# Mutating an antibody Fv against a DUF2845 domain-containing protein

The target was a DUF2845 domain-containing protein from Atopomonas hussainii: MKAIPLSLTLLAGLLMASQAHAMRCGSKLVNEGDLAFEVLERCGEPKSRDIVGYTLSYDQRREFKIEEWIYGPKSGVYYILNFEGTRLHRIETRRKQ

The starting Fv, with its heavy chain (HC) and light chain (LC) each numbered sequentially: VH: EVQLQQSGPELVKPGASVKMSCKASGYDISKGRLHWVKQKPGQGLEWIGYIYALIGDIKYNEKFKGKATLTSDKSSSTAYMELSSLASEDSAVYYCARSWGTRGFGYWGQGTLVTVSA VL: NIMMTQSPSSLAVSAGEKVTMSCKSSQSLLDIGSGKNYLAWYQQKPGQSPKLLIYWASNRQSGVPDRFTGSGSGTDFTLTISSVQAEDLAVYYCHQYLSGYTFGGGTKLEIK

Co-folded model of the target and the binder:
């Protein structure tokens, strides 16, 4: 593809943005999209786990939890992990004050 | 079930301060962001700030820095907002709200009316 | 700071009619990592607290009727009510939570 550099740059930019929201636990890395059990296996128990909400199916049974996990501080930074059901939706960082 | 119960209405004079409360039931108030929102009578919503007590993270809208002070007390499951140097433009309903992770504000208190009157 | 502009500021329609209201942000609300637009819609009925209707621009909160539809992406967002009911009398606010937290000015919906 003669325009590969442009298209590839855009795709690489999206992938790099996903990678930029990673959390390191020793030699292991946790990324957005990972499963909750993978995060526990790689990083151990978080400092805190909390259910911040639920999503309900049409038949009004709960399908999954919305959870927030806190790791850290790691080098002065807290990691806030938002789970949608069993999937890590977002990693956010906040500097310890 | 998560509930946020706010303190009653306040009638205050210009120059005074007021401290209102937001009592949480159904969860640990230190976990997650607890937000405060202002609404002047007949007007829109304006975000004031949040407190995430577990990690010591407090963030203010620049407009409210020096006006609002956010604190919380885990043992009483209560968050507080203090407004200082009250003026007529501070007359409003003030809401506390809890975010649902990245899904916006899923839980709201009933609001606290503050009236600043000479 | 991300600015939010809603239009129109008010409108009146008859029950059963379709209503469309606009919300525009000064910057894209797309969170690249998650692929979601961090845009919510709230309904505030007279004398009540705001109630979350839509999150991630297009996802209905549990218990919200199917007649409420959020759409749009980036900087341009729309809330549509396909067949307005009397109980939909409210002010509707959009809200960005990608960077800071900013509400739009609101759209007041009246039923003729």
């Amino acid at each position: 593809m003669k325009a590969i550099p442009l298209s590839l740059t855009l795709l690489a930019g999206l992938l790099m943005a996903s990678q930029a929201h990673a959390m390191r636990c020793g030699s292991k890395l946790v990324n957005e999209g990972d499963l909750a059990f993978e995060v526990l296996e790689r990083c151990g128990e978080p400092k805190s786990r909390d259910i911040v909400g639920y999503t309900l199916s049409y038949d009004q049974r709960r399908e999954f939890k919305i959870e927030e996990w806190i790791y850290g501080p790691k080098s002065g930074v807290y990691y806030i992990l938002n789970f949608e059901g069993t999937r890590l939706h977002r990693i956010e960082t906040r500097r310890k004050q | 079930e998560v509930q946020l119960q706010q303190s009653g209405p306040e009638l205050v004079k210009p120059g005074a301060s007021v401290k209102m409360s937001c009592k949480a039931s159904g969860y640990d108030i230190s976990k997650g962001r607890l937000h405060w929102v202002k609404q002047k009578p007949g007007q829109g919503l304006e975000w004031i700030g949040y407190i995430y007590a577990l990690i010591g993270d407090i963030k203010y809208n620049e407009k409210f820095k020096g006006k609002a002070t956010l604190t919380s007390d885990k043992s009483s499951s209560t968050a507080y907002m203090e407004l200082s140097s009250l003026a007529s433009e501070d007359s409003a309903v003030y809401y506390c709200a809890r975010s649902w992770g990245t899904r916006g504000f899923g839980y709201w208190g009933q609001g606290t009316l503050v009236t600043v009157s000479a | 700071n991300i600015m939010m502009t809603q239009s129109p500021s008010s409108l009146a329609v008859s029950a059963g009619e379709k209503v469309t209201m606009s919300c525009k942000s000064s910057q894209s609300l797309l969170d690249i990592g998650s692929g979601k637009n961090y845009l919510a819609w709230y309904q505030q009925k007279p004398g009540q607290s705001p109630k979350l209707l839509i999150y991630w621009a297009s996802n209905r909160q549990s218990g919200v009727p199917d007649r409420f539809t959020g759409s749009g992406s980036g900087t341009d967002f729309t809330l549509t009510i396909s067949s307005v009911q009397a109980e939909d009398l409210a002010v509707y606010y959009c809200h960005q939570y990608l960077s800071g937290y900013t509400f739009g000015g609101g759209t007041k919906l009246e039923i003729k």

All structures and binding outcomes here were computed rather than measured.

## Round 1

Due to HC isoleucine 55 to leucine, HC threonine 102 to asparagine and LC lysine 36 to glutamine, the predicted interaction was severely undermined. In CDR-H2, Ile55 had rested against target Ile70, Tyr78, Ile80 and Arg94, while Thr102 in CDR-H3 had hydrogen-bonded to target His89. LC Lys36 had only grazed that histidine. The variant could not be placed reliably, so the cause remained unclear.

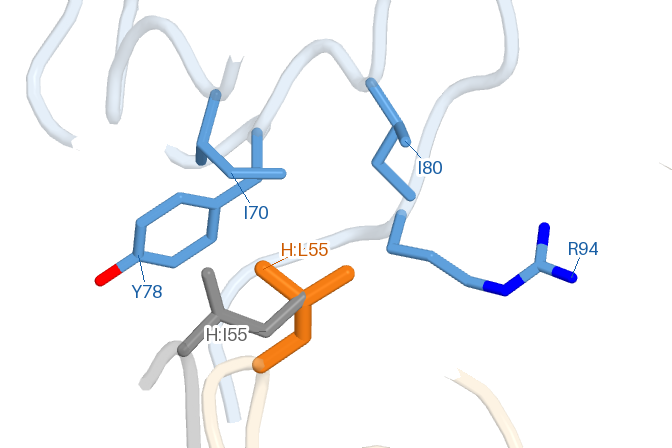
HC isoleucine 55 to leucine, with the old side chain gray, the new one orange, and target Ile70, Tyr78, Ile80 and Arg94 blue. Each close-up shows one of several predicted models, with close polar atoms joined by dashes; the text goes by what most predictions agree on, which may be fewer bonds.

## Round 2

The HC tryptophan 100 to alanine variant was predicted to engage the target about as strongly as the current lead, still the starting design. This CDR-H3 ring had lain against target Gly53, whereas alanine just brushed Val52. The bulk apparently contributed little, but the mutation was not kept.

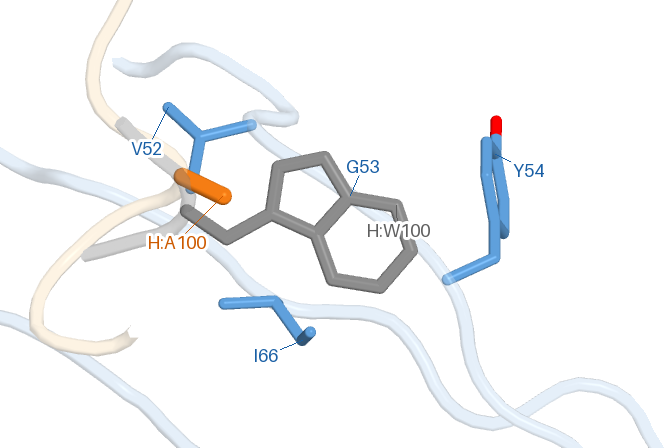
HC tryptophan 100 to alanine, with target Val52, Gly53, Tyr54 and Ile66.

## Round 3

HC tyrosine 52 to arginine appeared highly detrimental to predicted binding. The CDR-H2 tyrosine had hydrogen-bonded to target Glu68 and covered Ile70 and Ile80. Arginine could in principle pair with the glutamate, but in this background no dependable pose emerged to explain the result.

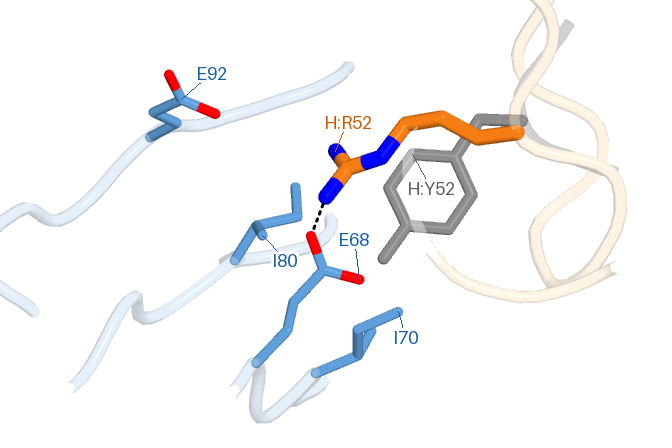
HC tyrosine 52 to arginine, with target Glu68, Ile70, Ile80 and Glu92.

## Round 4

With HC tyrosine 50 to tryptophan, LC tyrosine 38 to arginine and LC leucine 98 to glutamine, the modelled interaction was greatly weakened. LC Tyr38 in CDR-L1 had hydrogen-bonded to target His89 and leaned on Arg90, while the other two residues had been marginal. An arginine facing target Arg90 might be repelled, but the pose was too uncertain to tell.

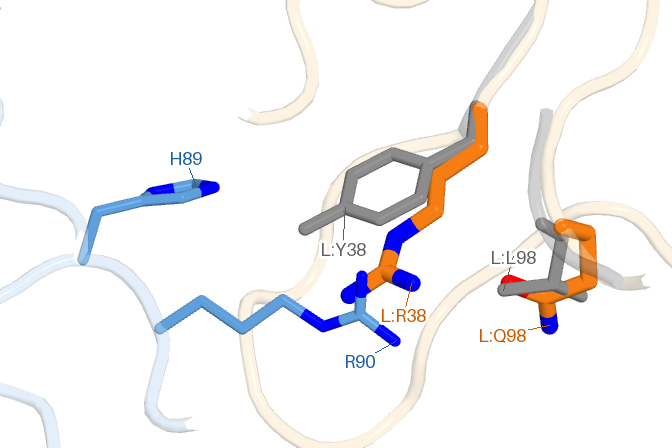
LC tyrosine 38 to arginine and leucine 98 to glutamine, laid onto the earlier design's pose, with target His89 and Arg90.

## Round 5

A variant carrying HC threonine 102 to isoleucine, LC glycine 33 to serine and LC asparagine 59 to threonine was predicted to bind far less strongly than the current lead. Its placement was unreliable. Only HC Thr102 had made substantial contacts, with target Asn82, His89 and Arg90. Isoleucine lacks its hydrogen-bonding hydroxyl, a possible but unisolated cause.

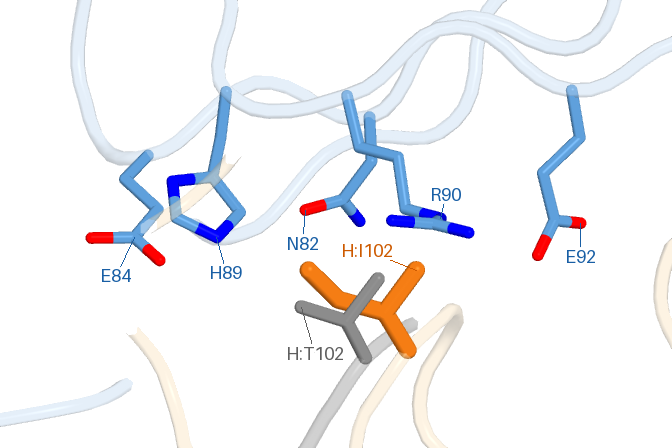
HC threonine 102 to isoleucine, with target Asn82, Glu84, His89 and Arg90.

## Round 6

HC arginine 98 to glutamate, HC serine 99 to alanine and LC glycine 33 to glutamate together appeared very harmful to predicted binding. HC Arg98 in CDR-H3 had formed a salt bridge with target Asp50, HC Ser99 had skimmed Val52, and LC Gly33 had sat near Glu32. Both new glutamates may therefore have faced acids, although no trustworthy pose confirmed this.

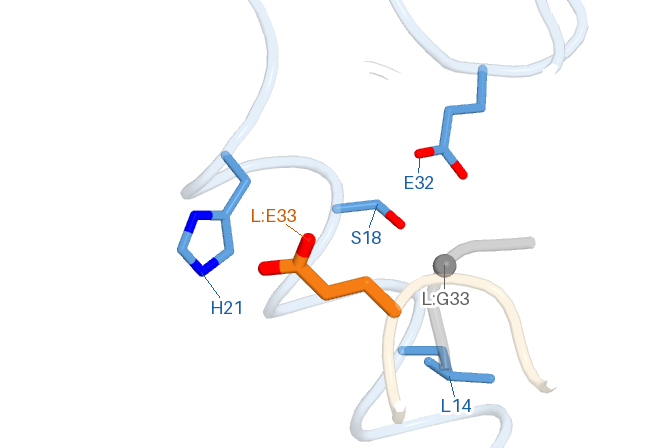
LC glycine 33 to glutamate, with target Ser18, His21 and Glu32.

## Round 7

Due to HC arginine 103 to leucine, LC serine 34 to asparagine and LC lysine 36 to arginine, the predicted interaction was reinforced. In CDR-H3, Leu103 kept the contact with target Ile66 but gave up the salt bridge to Glu84, which LC Arg36 took over from CDR-L1. LC Asn34 added a hydrogen bond to the backbone of target His89, and the framework residue LC Tyr55 gained one to Thr55.

The hydrophobic and charged jobs were now split between separate side chains, which may have suited the surface better. No single mutation could be credited, and all three entered the current lead.

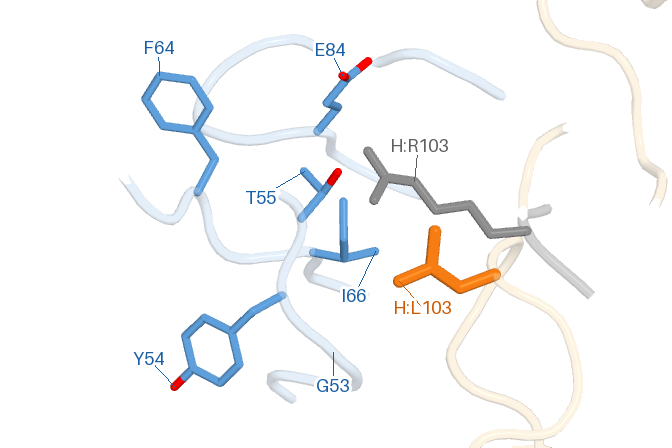
HC arginine 103 to leucine, with target Gly53, Thr55, Ile66 and Glu84.

## Round 8

The LC aspartate 31 to tyrosine variant engaged the target more strongly than the current lead in the prediction. This CDR-L1 aspartate, paired with target Arg90 in the starting design, had come to sit near the like-charged Glu32. Tyrosine hydrogen-bonded to target His21 and Glu32 and laid its ring against both and Arg90. A neutral, polar aromatic probably suited this mix of charges by replacing repulsion with contact. It was carried forward.

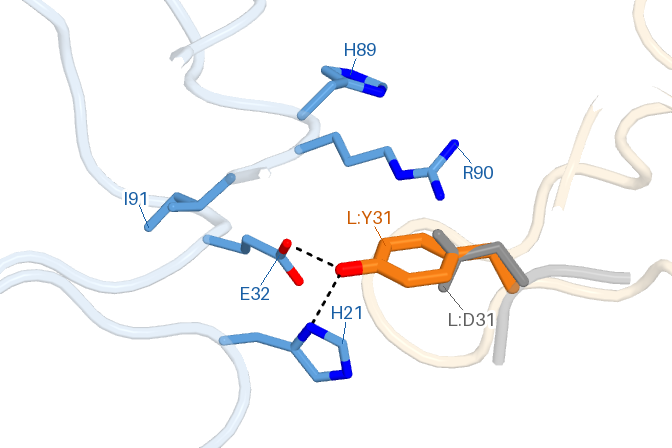
LC aspartate 31 to tyrosine, with target His21, Glu32 and Arg90.

## Round 9

HC glycine 101 to proline appeared detrimental to modelled binding. Both residues touched the target only lightly, and neighbouring HC Trp100 even gained a hydrogen bond to the backbone of target Val52. The contacts thus did not explain the loss. Proline may have restricted a CDR-H3 shape that glycine allowed.

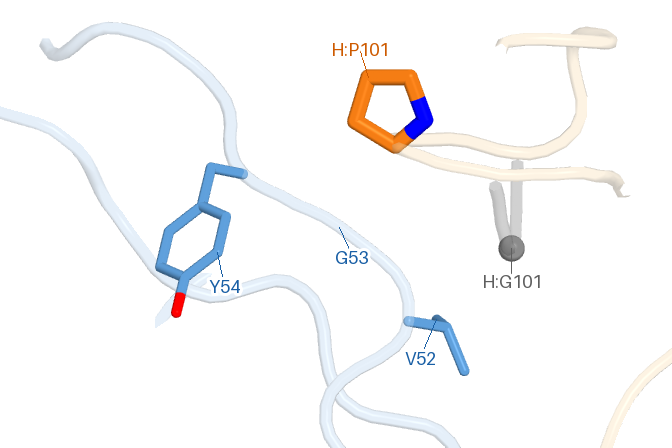
HC glycine 101 to proline, with the old binder laid onto the new pose and target Val52, Gly53 and Tyr54 drawn.

## Round 10

After LC asparagine 59 to threonine, the predicted interaction was essentially undisturbed. Either side chain merely grazed target Thr55 from CDR-L2, so swapping one small polar residue for another probably had little to act on. The current lead stayed.

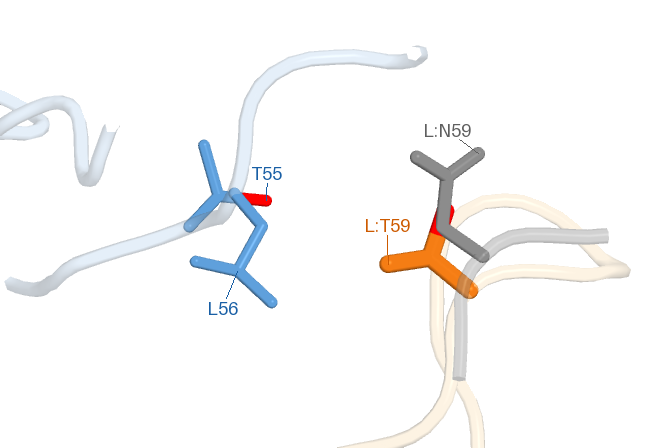
LC asparagine 59 to threonine, with target Thr55 and Leu56.

## Round 11

The variant combining HC tyrosine 52 to arginine, HC tryptophan 100 to alanine and LC leucine 98 to glutamine was predicted to bind more strongly than the current lead, and replaced it. HC Arg52 turned the hydrogen bond with target Glu68 into a salt bridge, keeping Ile70 but releasing Ile80. In CDR-L3, Gln98 retained a backbone hydrogen bond to target Arg90 and added a side-chain bond that leucine could not make. HC Ala100 remained peripheral.

The same arginine had fared very poorly alone in round 3, so its effect evidently depended on the surrounding sequence.

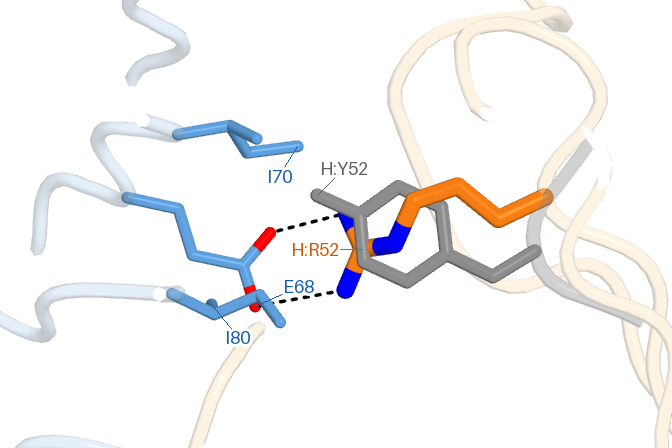
HC tyrosine 52 to arginine, with target Glu68, Ile70 and Ile80.

## Round 12

HC lysine 59 to aspartate, HC threonine 102 to histidine and LC tyrosine 38 to tryptophan jointly appeared unfavorable for predicted binding. HC Asp59 removed a like charge near target Arg94 but formed no salt bridge. HC His102 and LC Trp38 preserved contact with target Asn82 and Arg90, respectively. However, LC Tyr31 lost target His21, and LC Asn34 lost its bond to the His89 backbone. The larger rings may have displaced CDR-L1.

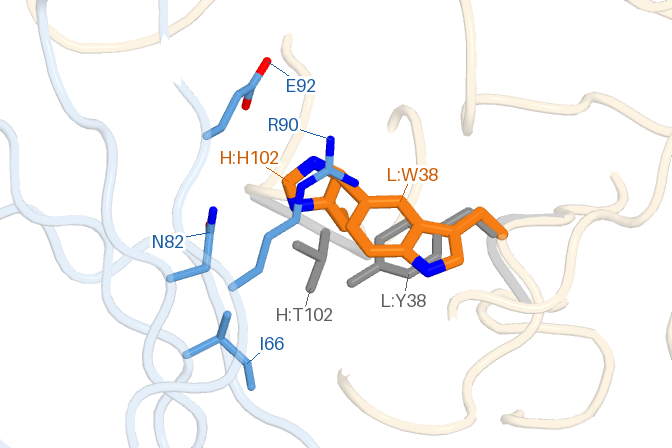
HC threonine 102 to histidine and LC tyrosine 38 to tryptophan, with target Ile66, Asn82, Arg90 and Glu92.

## Round 13

With HC arginine 52 to tyrosine, LC glycine 33 to serine and LC arginine 36 to lysine, the modelled interaction was about the same. HC Tyr52 hydrogen-bonded to target Glu68 and regained Ile80, LC Ser33 bonded to Glu32, and LC Lys36 maintained the salt bridge to Glu84. Either residue seemed workable at HC 52 and LC 36, though gains and losses could have cancelled. None was kept.

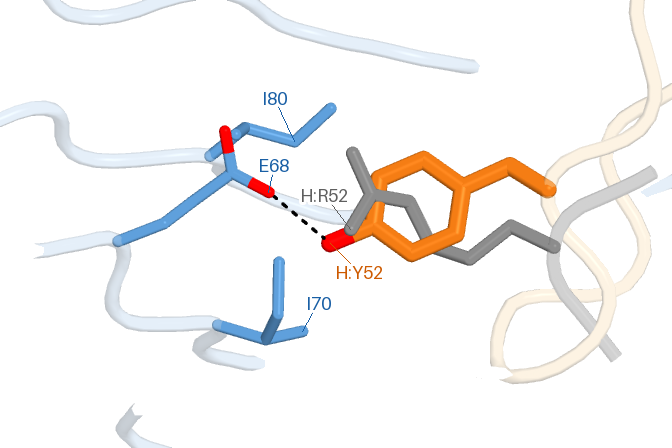
HC arginine 52 to tyrosine, with target Glu68, Ile70 and Ile80.

## Round 14

The HC phenylalanine 105 to methionine variant was predicted to engage the target less strongly than the current lead. Neither residue made a lasting target contact, yet HC Lys31 lost its bond to the backbone of target Arg49, and HC Arg52 left Ile70. The effect was presumably indirect, with the ring perhaps supporting the base of CDR-H3.

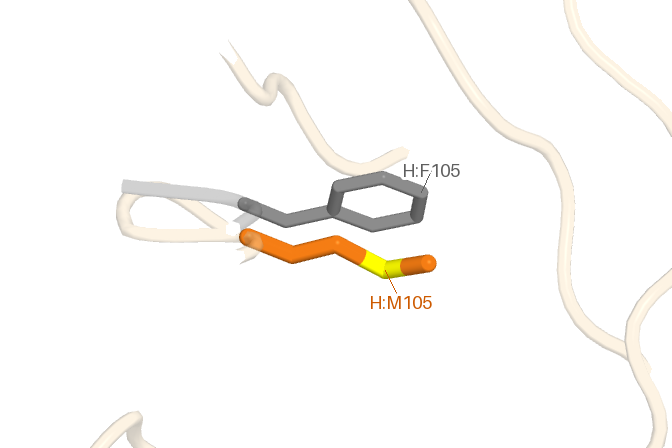
HC phenylalanine 105 to methionine, with no target residue close enough to draw.

## Round 15

HC tyrosine 50 to arginine, HC leucine 54 to methionine and LC tyrosine 31 to tryptophan together appeared strongly detrimental to predicted binding. HC Tyr50 in CDR-H2 had hydrogen-bonded to target Arg94, whereas arginine put a like charge there. HC Arg52 also ended up near Arg94 and lost its salt bridge to Glu68. LC Trp31 kept the ring contacts but no longer hydrogen-bonded to target His21. These changes plausibly outweighed the new packing of HC Met54 against target Ser48 and Ile70.

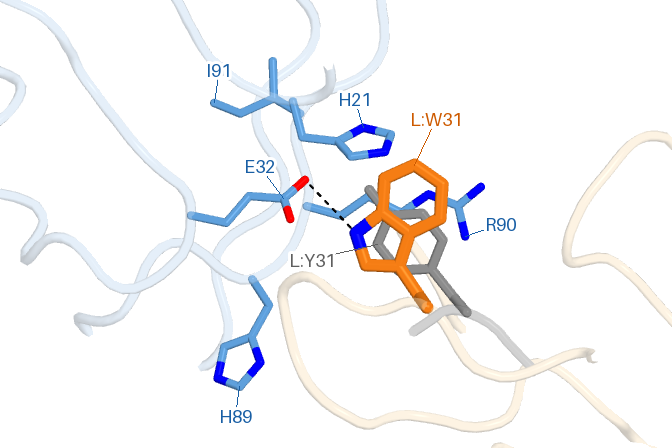
LC tyrosine 31 to tryptophan, with target His21, Glu32 and Arg90.

## Round 16

Due to HC glycine 56 to tyrosine, LC tyrosine 31 to aspartate and LC glutamine 98 to arginine, the predicted interaction was sharply undermined. LC Asp31 abandoned target His21 and Glu32 and scarcely reached Arg90. LC Arg98 lost the hydrogen bonds to target Arg90, possibly through repulsion, while HC Tyr56 only skimmed Gln97. Given round 8, removing the LC tyrosine likely contributed.

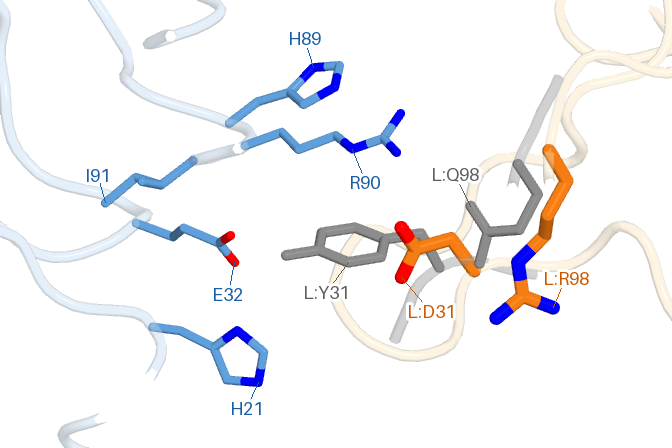
LC tyrosine 31 to aspartate and glutamine 98 to arginine, with target His21, Glu32 and Arg90.

## Round 17

The HC glycine 56 to aspartate variant was expected to bind about as strongly as the current lead. Like glycine, the aspartate just brushed target Gln97, so this CDR-H2 position seemed to offer the charge no partner. It was not adopted.

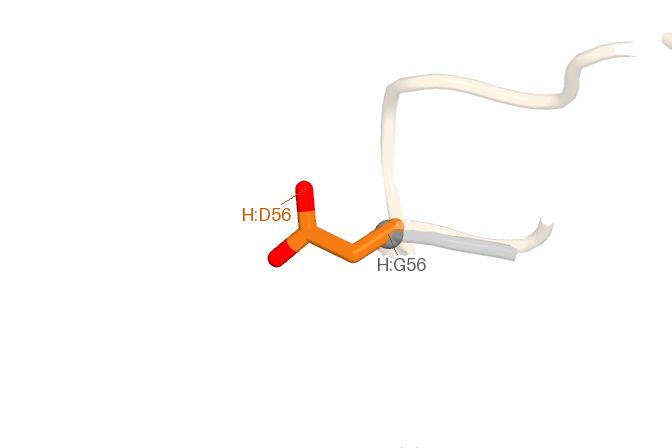
HC glycine 56 to aspartate, with no target residue near enough to show.

## Round 18

HC arginine 52 to tyrosine, HC isoleucine 55 to valine and HC aspartate 57 to glutamate together appeared very damaging to predicted binding. HC Tyr52 hydrogen-bonded to target Glu68 but missed Ile70, the shorter HC Val55 kept Tyr78 but lost Lys47, and HC Glu57 preserved the salt bridge to Arg94. Since the tyrosine had been tolerated in round 13, the changed lengths at 55 and 57 were likelier causes, though the contacts hardly explained so large a drop.

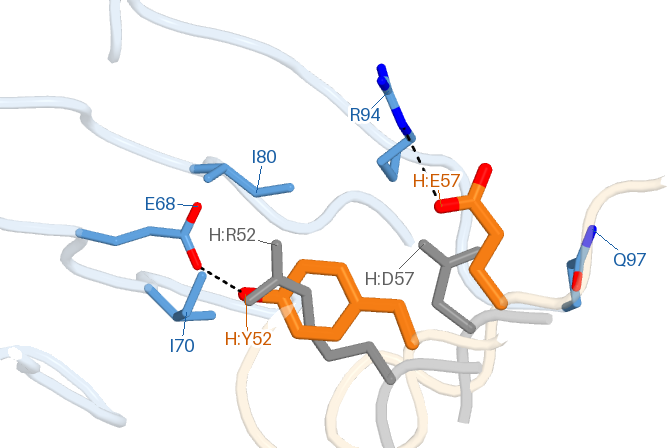
HC arginine 52 to tyrosine and aspartate 57 to glutamate, with target Glu68, Ile70, Ile80, Arg94 and Gln97.

## What the predictions favored

The best design came from round 11 and retained the mutations of rounds 7 and 8. It had a confidently modelled interface and was predicted to bind far better than the start.

Its sequence was: VH: EVQLQQSGPELVKPGASVKMSCKASGYDISKGRLHWVKQKPGQGLEWIGYIRALIGDIKYNEKFKGKATLTSDKSSSTAYMELSSLASEDSAVYYCARSAGTLGFGYWGQGTLVTVSA VL: NIMMTQSPSSLAVSAGEKVTMSCKSSQSLLYIGNGRNYLAWYQQKPGQSPKLLIYWASNRQSGVPDRFTGSGSGTDFTLTISSVQAEDLAVYYCHQYQSGYTFGGGTKLEIK

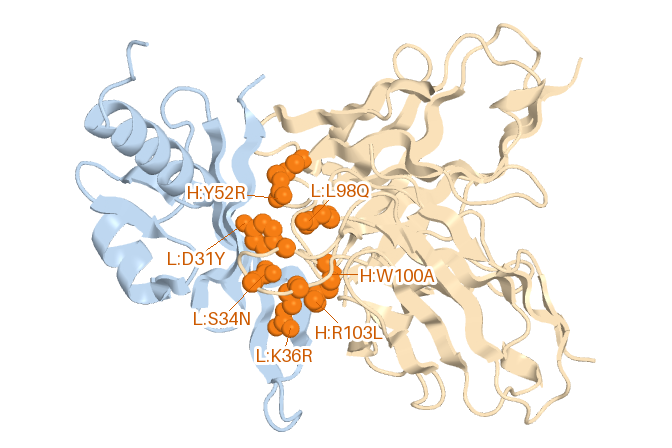
The final complex, with the target pale blue, the binder pale orange, and side chains that differ from the start as orange spheres.

The clearest preference was for tyrosine at LC 31, a neutral, hydrogen-bonding ring among target His21, Glu32 and Arg90. Nearby, the favored design used amides at LC 34 and 98 for the target's His89 backbone and Arg90, a basic residue at LC 36 for Glu84, and aromatics at LC 38, 55 and 56 against Arg90, Thr55 and Glu84.

On the heavy chain, the predictions favored matched charges: HC Arg98 with target Asp50, HC Arg33 with Glu92, and HC Asp57 with Arg94, which HC Tyr50 also hydrogen-bonded. HC 52 offered target Glu68 a tyrosine or, in a suitable background, an arginine. Aliphatic HC Ile55 and Leu103 covered target Tyr78 and Ile66, and every variant replacing HC Thr102 fared worse, though it was never changed alone.

The predictions argued against proline at HC 101 and methionine at HC 105. Less directly, they discouraged adding acids near target Asp50 or Glu32, or arginines facing target Arg90 or Arg94.